# Swapping side chains on a minibinder for a MerR-type protein

The target is an HTH merR-type domain-containing protein from Acidithiobacillus caldus.

Target sequence: MRDAGYRIGEVAKIAGVHVETVRFYERQGIIHQPVKPPTGIRRYSLESIDRIRFVKHAQALGFTLQEARDLLALRTRASGSCERVQVQATRKLQLVQEKLAALQRLEKTLTSFLEECGRPGRPTTEECPVLQALGGEEDDGAGPLHVRGRSL

Starting minibinder: SIEFEANGMTAVFEVLSQSDGRYKAVLTVTHDGKDYTFKFEYDDDDDDSGIEYESSEEVLNLLAQALEALDEAYYKALNQ

All structures and binding effects here are computed, not measured, and could be mistaken.

1. With L67S and Y75H, the predicted grip on the target is far looser than the starting design's. In that first template, the binder's helix rests L67 against target E20 and F24, while Y75 lies over target G16 and V17 and hydrogen-bonds to the backbone of A12 and V17. The variant has no reliable pose, so we can only guess that the smaller, more polar replacements cover these surfaces poorly.

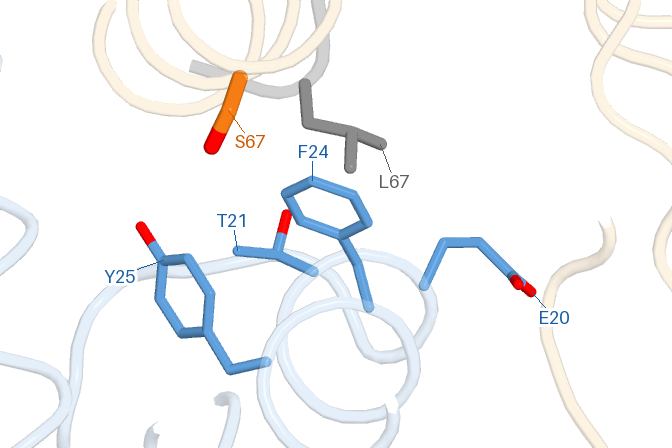
L67S, overlaid on the earlier pose near target E20, T21, F24 and Y25, with the old side chain gray, the new one orange and target residues blue. These views use one predicted model apiece and draw its polar contacts as dashes; some don't hold up in repeat predictions, and the text doesn't count them.

2. Relative to the template, E68A with Y74I is predicted to bind much worse. On the binder's helix, E68 meets target Q59 and Y74 leans against target H18. Losing the long glutamate or the flat ring could matter, but the variant cannot be placed with confidence.

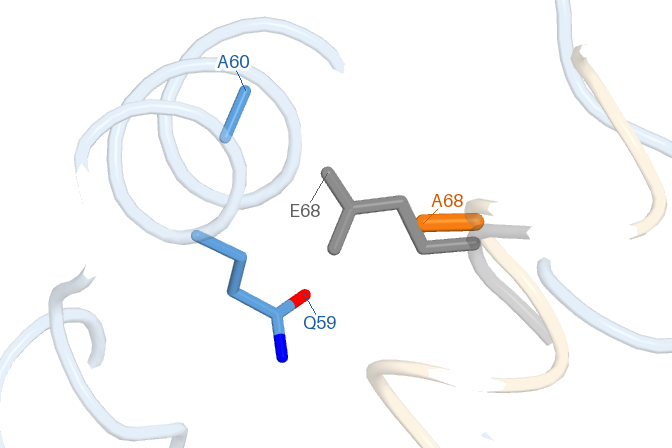
E68A beside target Q59 and A60.

3. In the prediction, F13Y with H31Y appears to boost binding. The ring at 13, on the binder's second strand, stays against target H18 and E20, and its new hydroxyl allows a hydrogen bond to E20. Position 31, on the third strand, has no lasting target contact either way, making Y13 the likelier contributor, though neither swap is tested alone. Binder D71 also gains a salt bridge to target K56, while some contacts with target R27 and Q59 fade. This variant becomes the template.

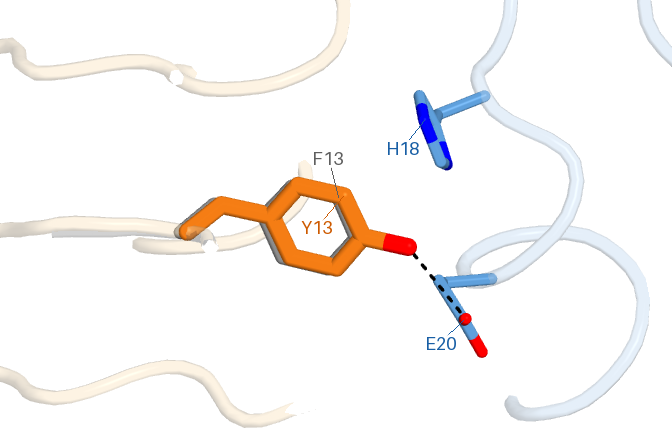
F13Y with target H18 and E20.

4. Next come D45P and D47E, a predicted regression from the template. In the binder's acidic loop, D45 forms a salt bridge with target K36, whereas uncharged proline makes no steady contact. D47 only grazes target Q33 and R42, and E47 grazes just Q33. The lost charge pair is a plausible cause.

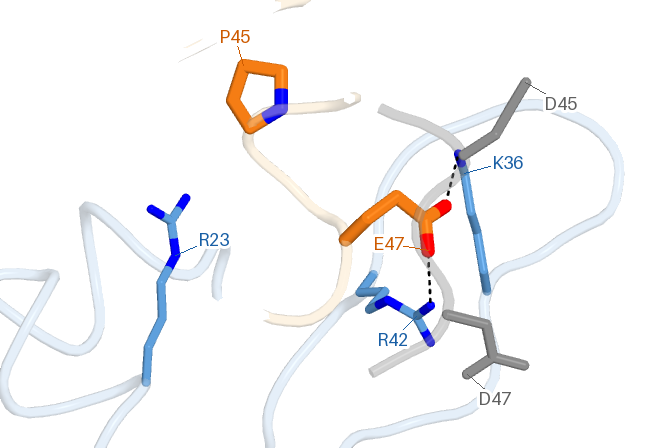
D45P and D47E near target R23, K36 and R42, with the old binder overlaid on the new pose.

5. Under D71N and Y74F, predicted affinity goes down sharply. Like the aspartate, N71 touches target V17 and hydrogen-bonds to T21 and the H18 backbone, but it cannot form the salt bridge to K56. F74 still meets target H18. That points to the charge at 71, although the missing hydroxyl at 74 could contribute.

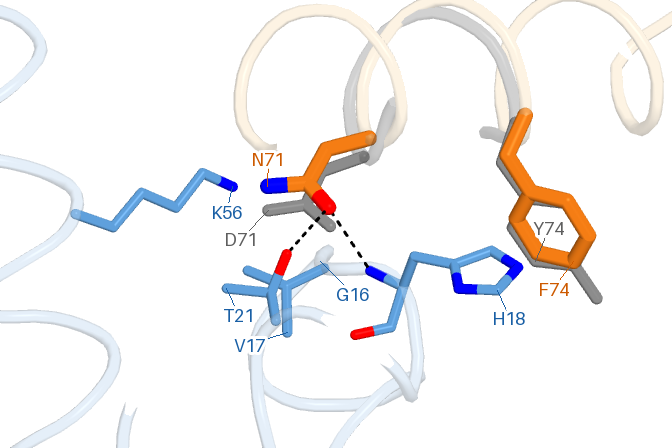
D71N and Y74F among target G16, V17, H18, T21 and K56.

6. Y13K with L67N: a much worse binder, as modelled. K13 trades the ring's packing for a hydrogen bond to target H18 and a salt bridge to E20. N67 only brushes target T21 and F24, where leucine sat against E20 and F24. The binder shifts, and its D71 loses target K56. New polar links seemingly cannot make up for the lost nonpolar surface.

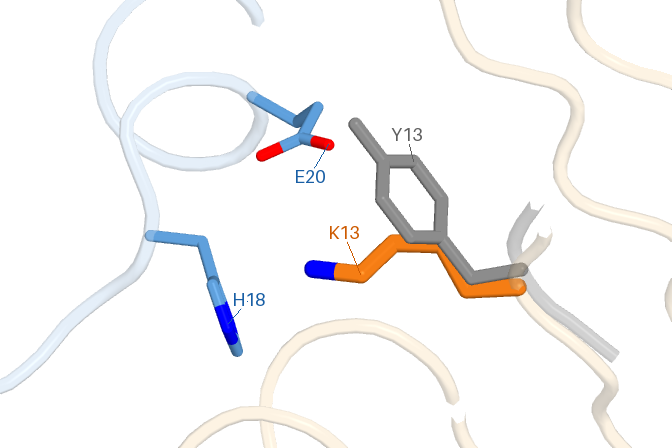
Y13K with target H18 and E20.

7. The D44Y and Y75N variant's predicted hold is far looser than before. In the template, loop residue D44 makes a backbone hydrogen bond with target K36, and Y75 covers target G16 and V17. Asparagine may be too short to stand in for that ring, but with no dependable pose this remains a guess.

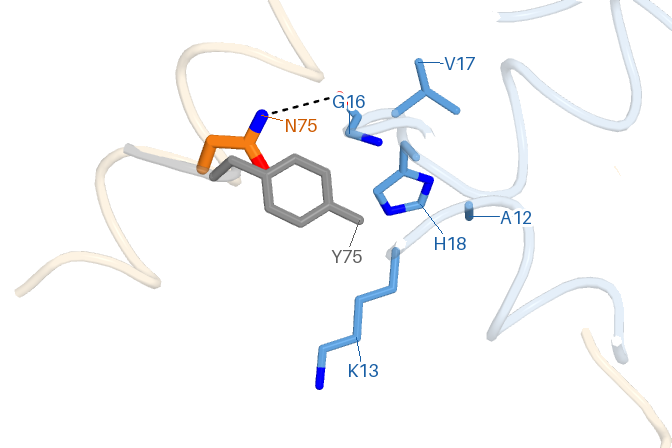
Y75N near target A12, K13, G16, V17 and H18.

8. Compared with the template, I51Q with A64M is predicted to bind worse. On the fifth strand, Q51 makes a backbone hydrogen bond with target R27, which isoleucine hardly reached. On the helix, M64 keeps alanine's contacts with target F24 and L65 and adds Q59. These gains don't explain the decline, though the loss of binder D71's bridge to target K56 might.

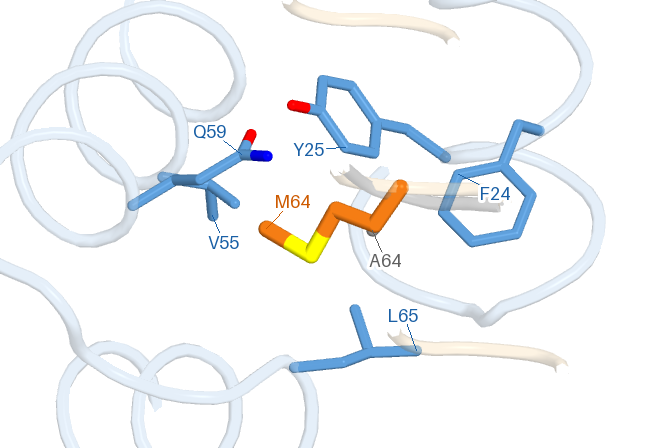
A64M among target F24, Y25, V55, Q59 and L65.

9. By the computation, F40Y with D46E appears to compromise binding. Either ring at 40, on the fourth strand, lies against target E20, but binder Y23 loses its hydrogen bond to that glutamate. In the loop, D46's backbone hydrogen bond with target R42 gives way to faint contact with R23 and R42. Either loss could be responsible.

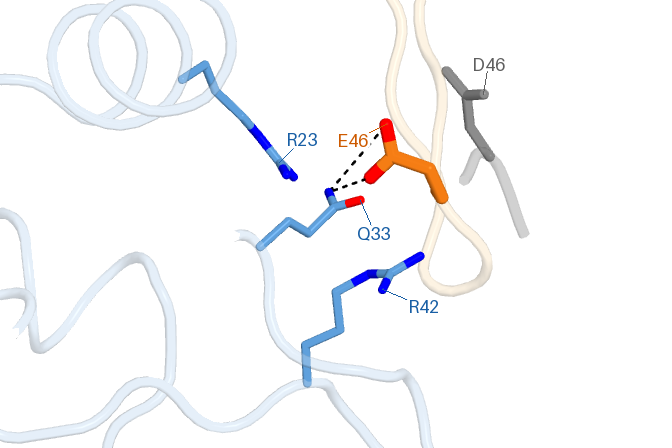
D46E near target R23, Q33 and R42.

10. Pairing F40Y with Y42M is a large predicted step back from the template. Y40 still meets target E20, and M42, on the same strand, takes over tyrosine's contact with target R23. The contacts offer no explanation here.

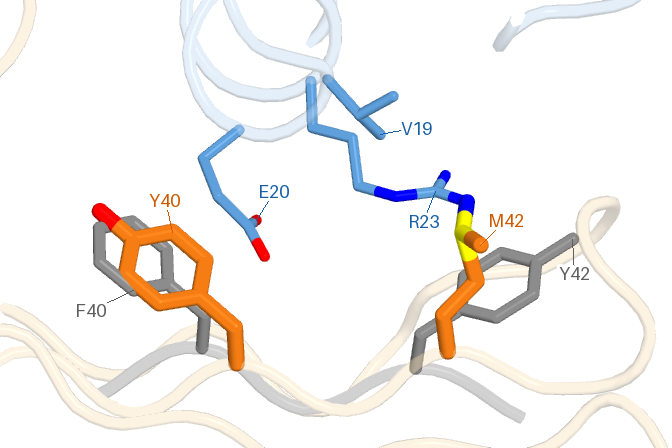
F40Y and Y42M with target V19, E20 and R23.

11. Under F40Y and Y53F, computed affinity falls steeply. Loop residue Y53 rests against target R27, but F53 finds no steady partner. Y40 stays by target E20, while the binder loses Y23's hydrogen bond to E20 and D45's bridge to target K36. Every variant with F40Y has fared worse, so the added hydroxyl is suspect, though it never appears alone.

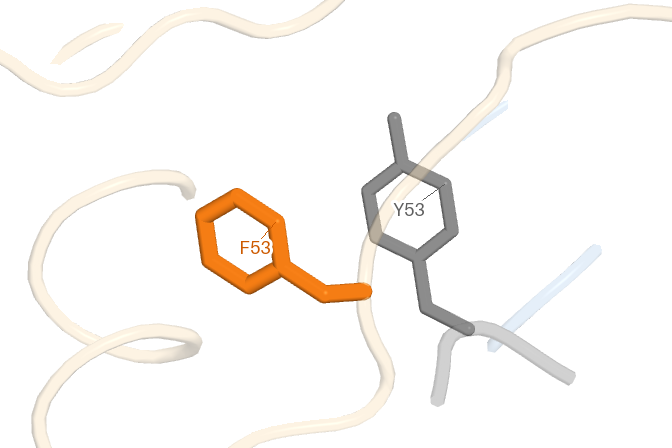
Y53F, with the old binder overlaid on the new pose and no target residue close enough to draw.

12. Y13G with A64M: a far weaker binder, as modelled. Glycine gives up all of tyrosine's contacts with target H18 and E20, while M64 again reaches target F24, Q59 and L65. Binder L70 also leaves target H18, and D71 loses target K56. The drop exceeds that of the earlier A64M variant, which fits an important role for the ring at 13.

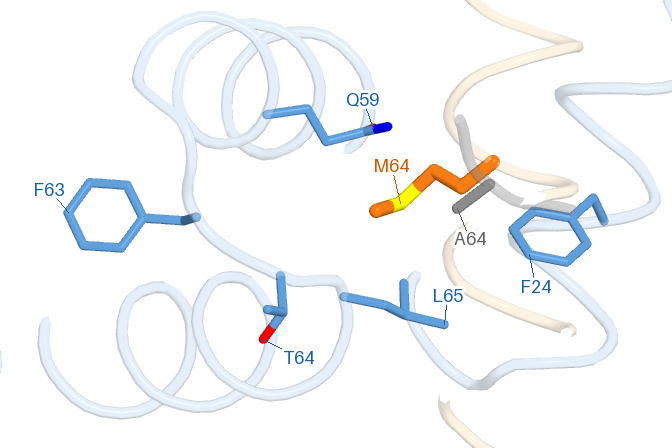
A64M among target F24, Q59, F63, T64 and L65.

13. With E57D and L63A, the expected grip is much looser. Either acid at 57 only skims target Q66. Further along the helix, A63 still touches target F24, but the binder shifts: its Y13 leaves target H18, Y42 leaves target R23 and L67 leaves target E20. Leucine's bulk may help seat the helix.

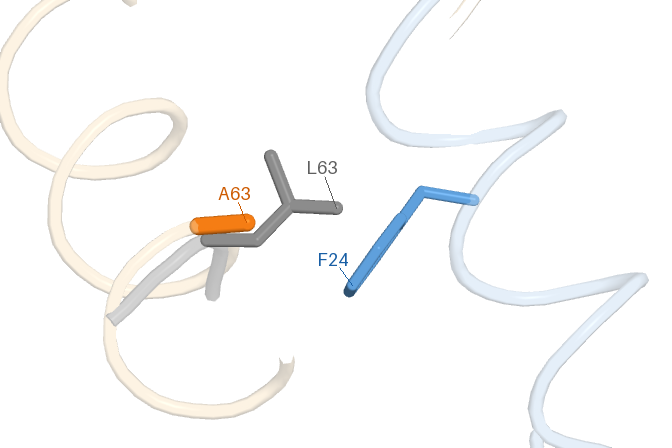
L63A beside target F24.

14. Against the template, N61S with D71Q is expected to bind far worse. Helix residue N61 is only lightly in touch with target T64 and L65, whereas D71 ties together target V17, H18, T21 and K56. No trustworthy pose emerges, but glutamine, like asparagine earlier, removes the charge at 71, which makes it the stronger suspect.

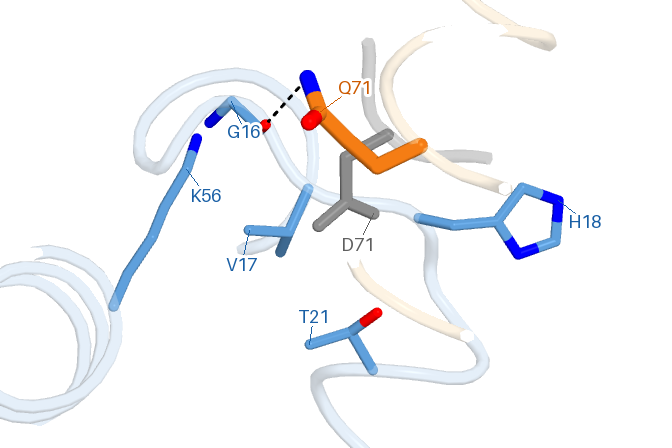
D71Q near target G16, V17, H18, T21 and K56.

15. In the model, D48Y with A64F appears to strengthen binding. Where alanine touched just target F24 and L65, F64 also reaches Y25, V55, Q59 and T64, and makes a backbone hydrogen bond with Q59. In the loop, Y48 settles against target Q33, which aspartate merely grazed, and binder E68 regains target Q59. A rigid ring may fill the largely nonpolar pocket at 64 better than flexible methionine, though the two swaps share the credit. This is the new template.

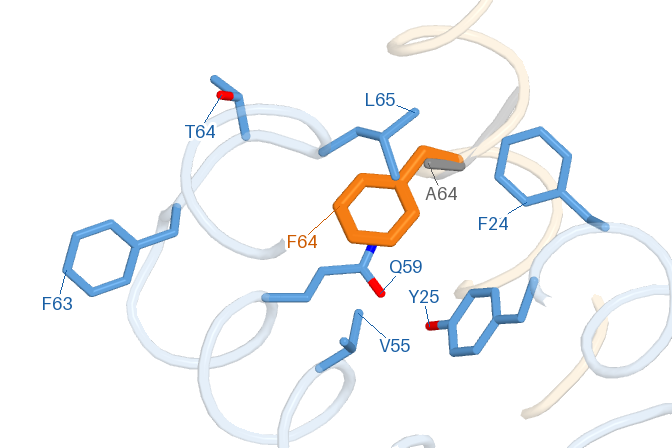
A64F among target F24, Y25, V55, Q59, F63, T64 and L65.

16. Then N61A and F64V give a large predicted regression. Valine retreats to target F24 and L65, the same partners alanine had. A61 loses the hydrogen bond that N61 makes to the target's L65 backbone in this template, and binder E68 lets go of target Q59. Both swaps seem to loosen the same patch.

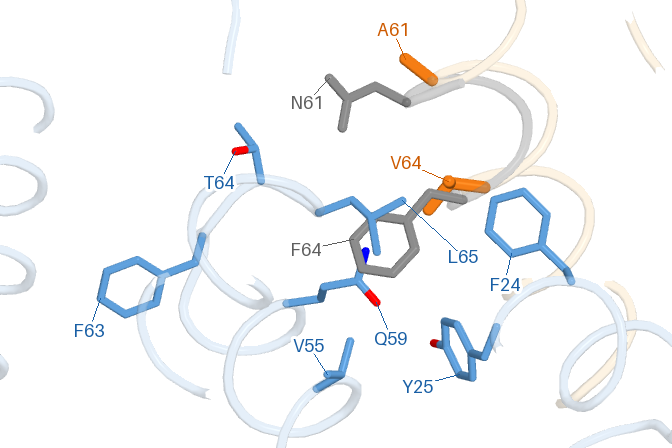
N61A and F64V near target F24, Y25, V55, Q59, F63, T64 and L65.

17. Under E57L and Y75L, modelled affinity goes down. L57 loses glutamate's faint contact with target Q66. L75 still touches target G16, but loses V17 and, lacking a hydroxyl, the hydrogen bonds to the A12 and V17 backbone. Binder D46, Y48 and Y53 also lose contacts. Together with the histidine and asparagine variants, this suggests that 75 needs both reach and a polar tip.

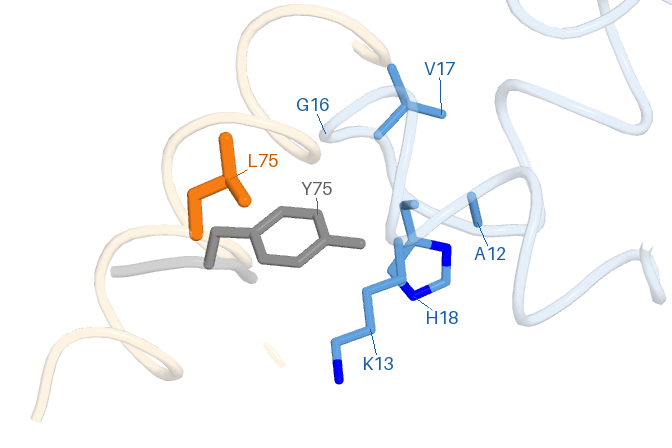
Y75L near target A12, K13, G16, V17 and H18.

The best design is variant 15, carrying F13Y, H31Y, D48Y and A64F. It is predicted to bind far better than the start, with a confidently modelled interface.

Final minibinder: SIEFEANGMTAVYEVLSQSDGRYKAVLTVTYDGKDYTFKFEYDDDDDYSGIEYESSEEVLNLLFQALEALDEAYYKALNQ

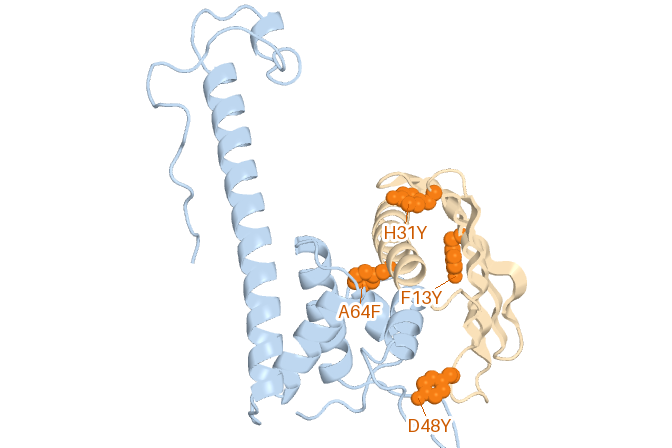
The final complex, with the target pale blue, the binder pale orange and the side chains changed from the start as orange spheres.

So what does this target want? The swaps all come in pairs, so single positions are inferences, but the predictions favor a binder helix with bulky nonpolar residues around target F24: leucines at 63 and 67, and phenylalanine at 64 reaching toward Y25, V55 and L65. Beside these, binder N61 and E68 supply hydrogen bonds to the target's L65 backbone and Q59.

Around target G16 to T21, the predictions favor a short acid at binder 71, bonding to T21 and K56, and tyrosines at 13, 74 and 75. Binder Y23 and F40 help enclose target E20, and Y42 meets target R23. The loop does best keeping its aspartates at 45 to 47 toward target K36 and R42, with tyrosines at 48 and 53.

The changes to avoid are neutralizing binder 71, shrinking 63, 64 or 67, replacing the interface tyrosines and, more tentatively, putting tyrosine at 40 or methionine at 64.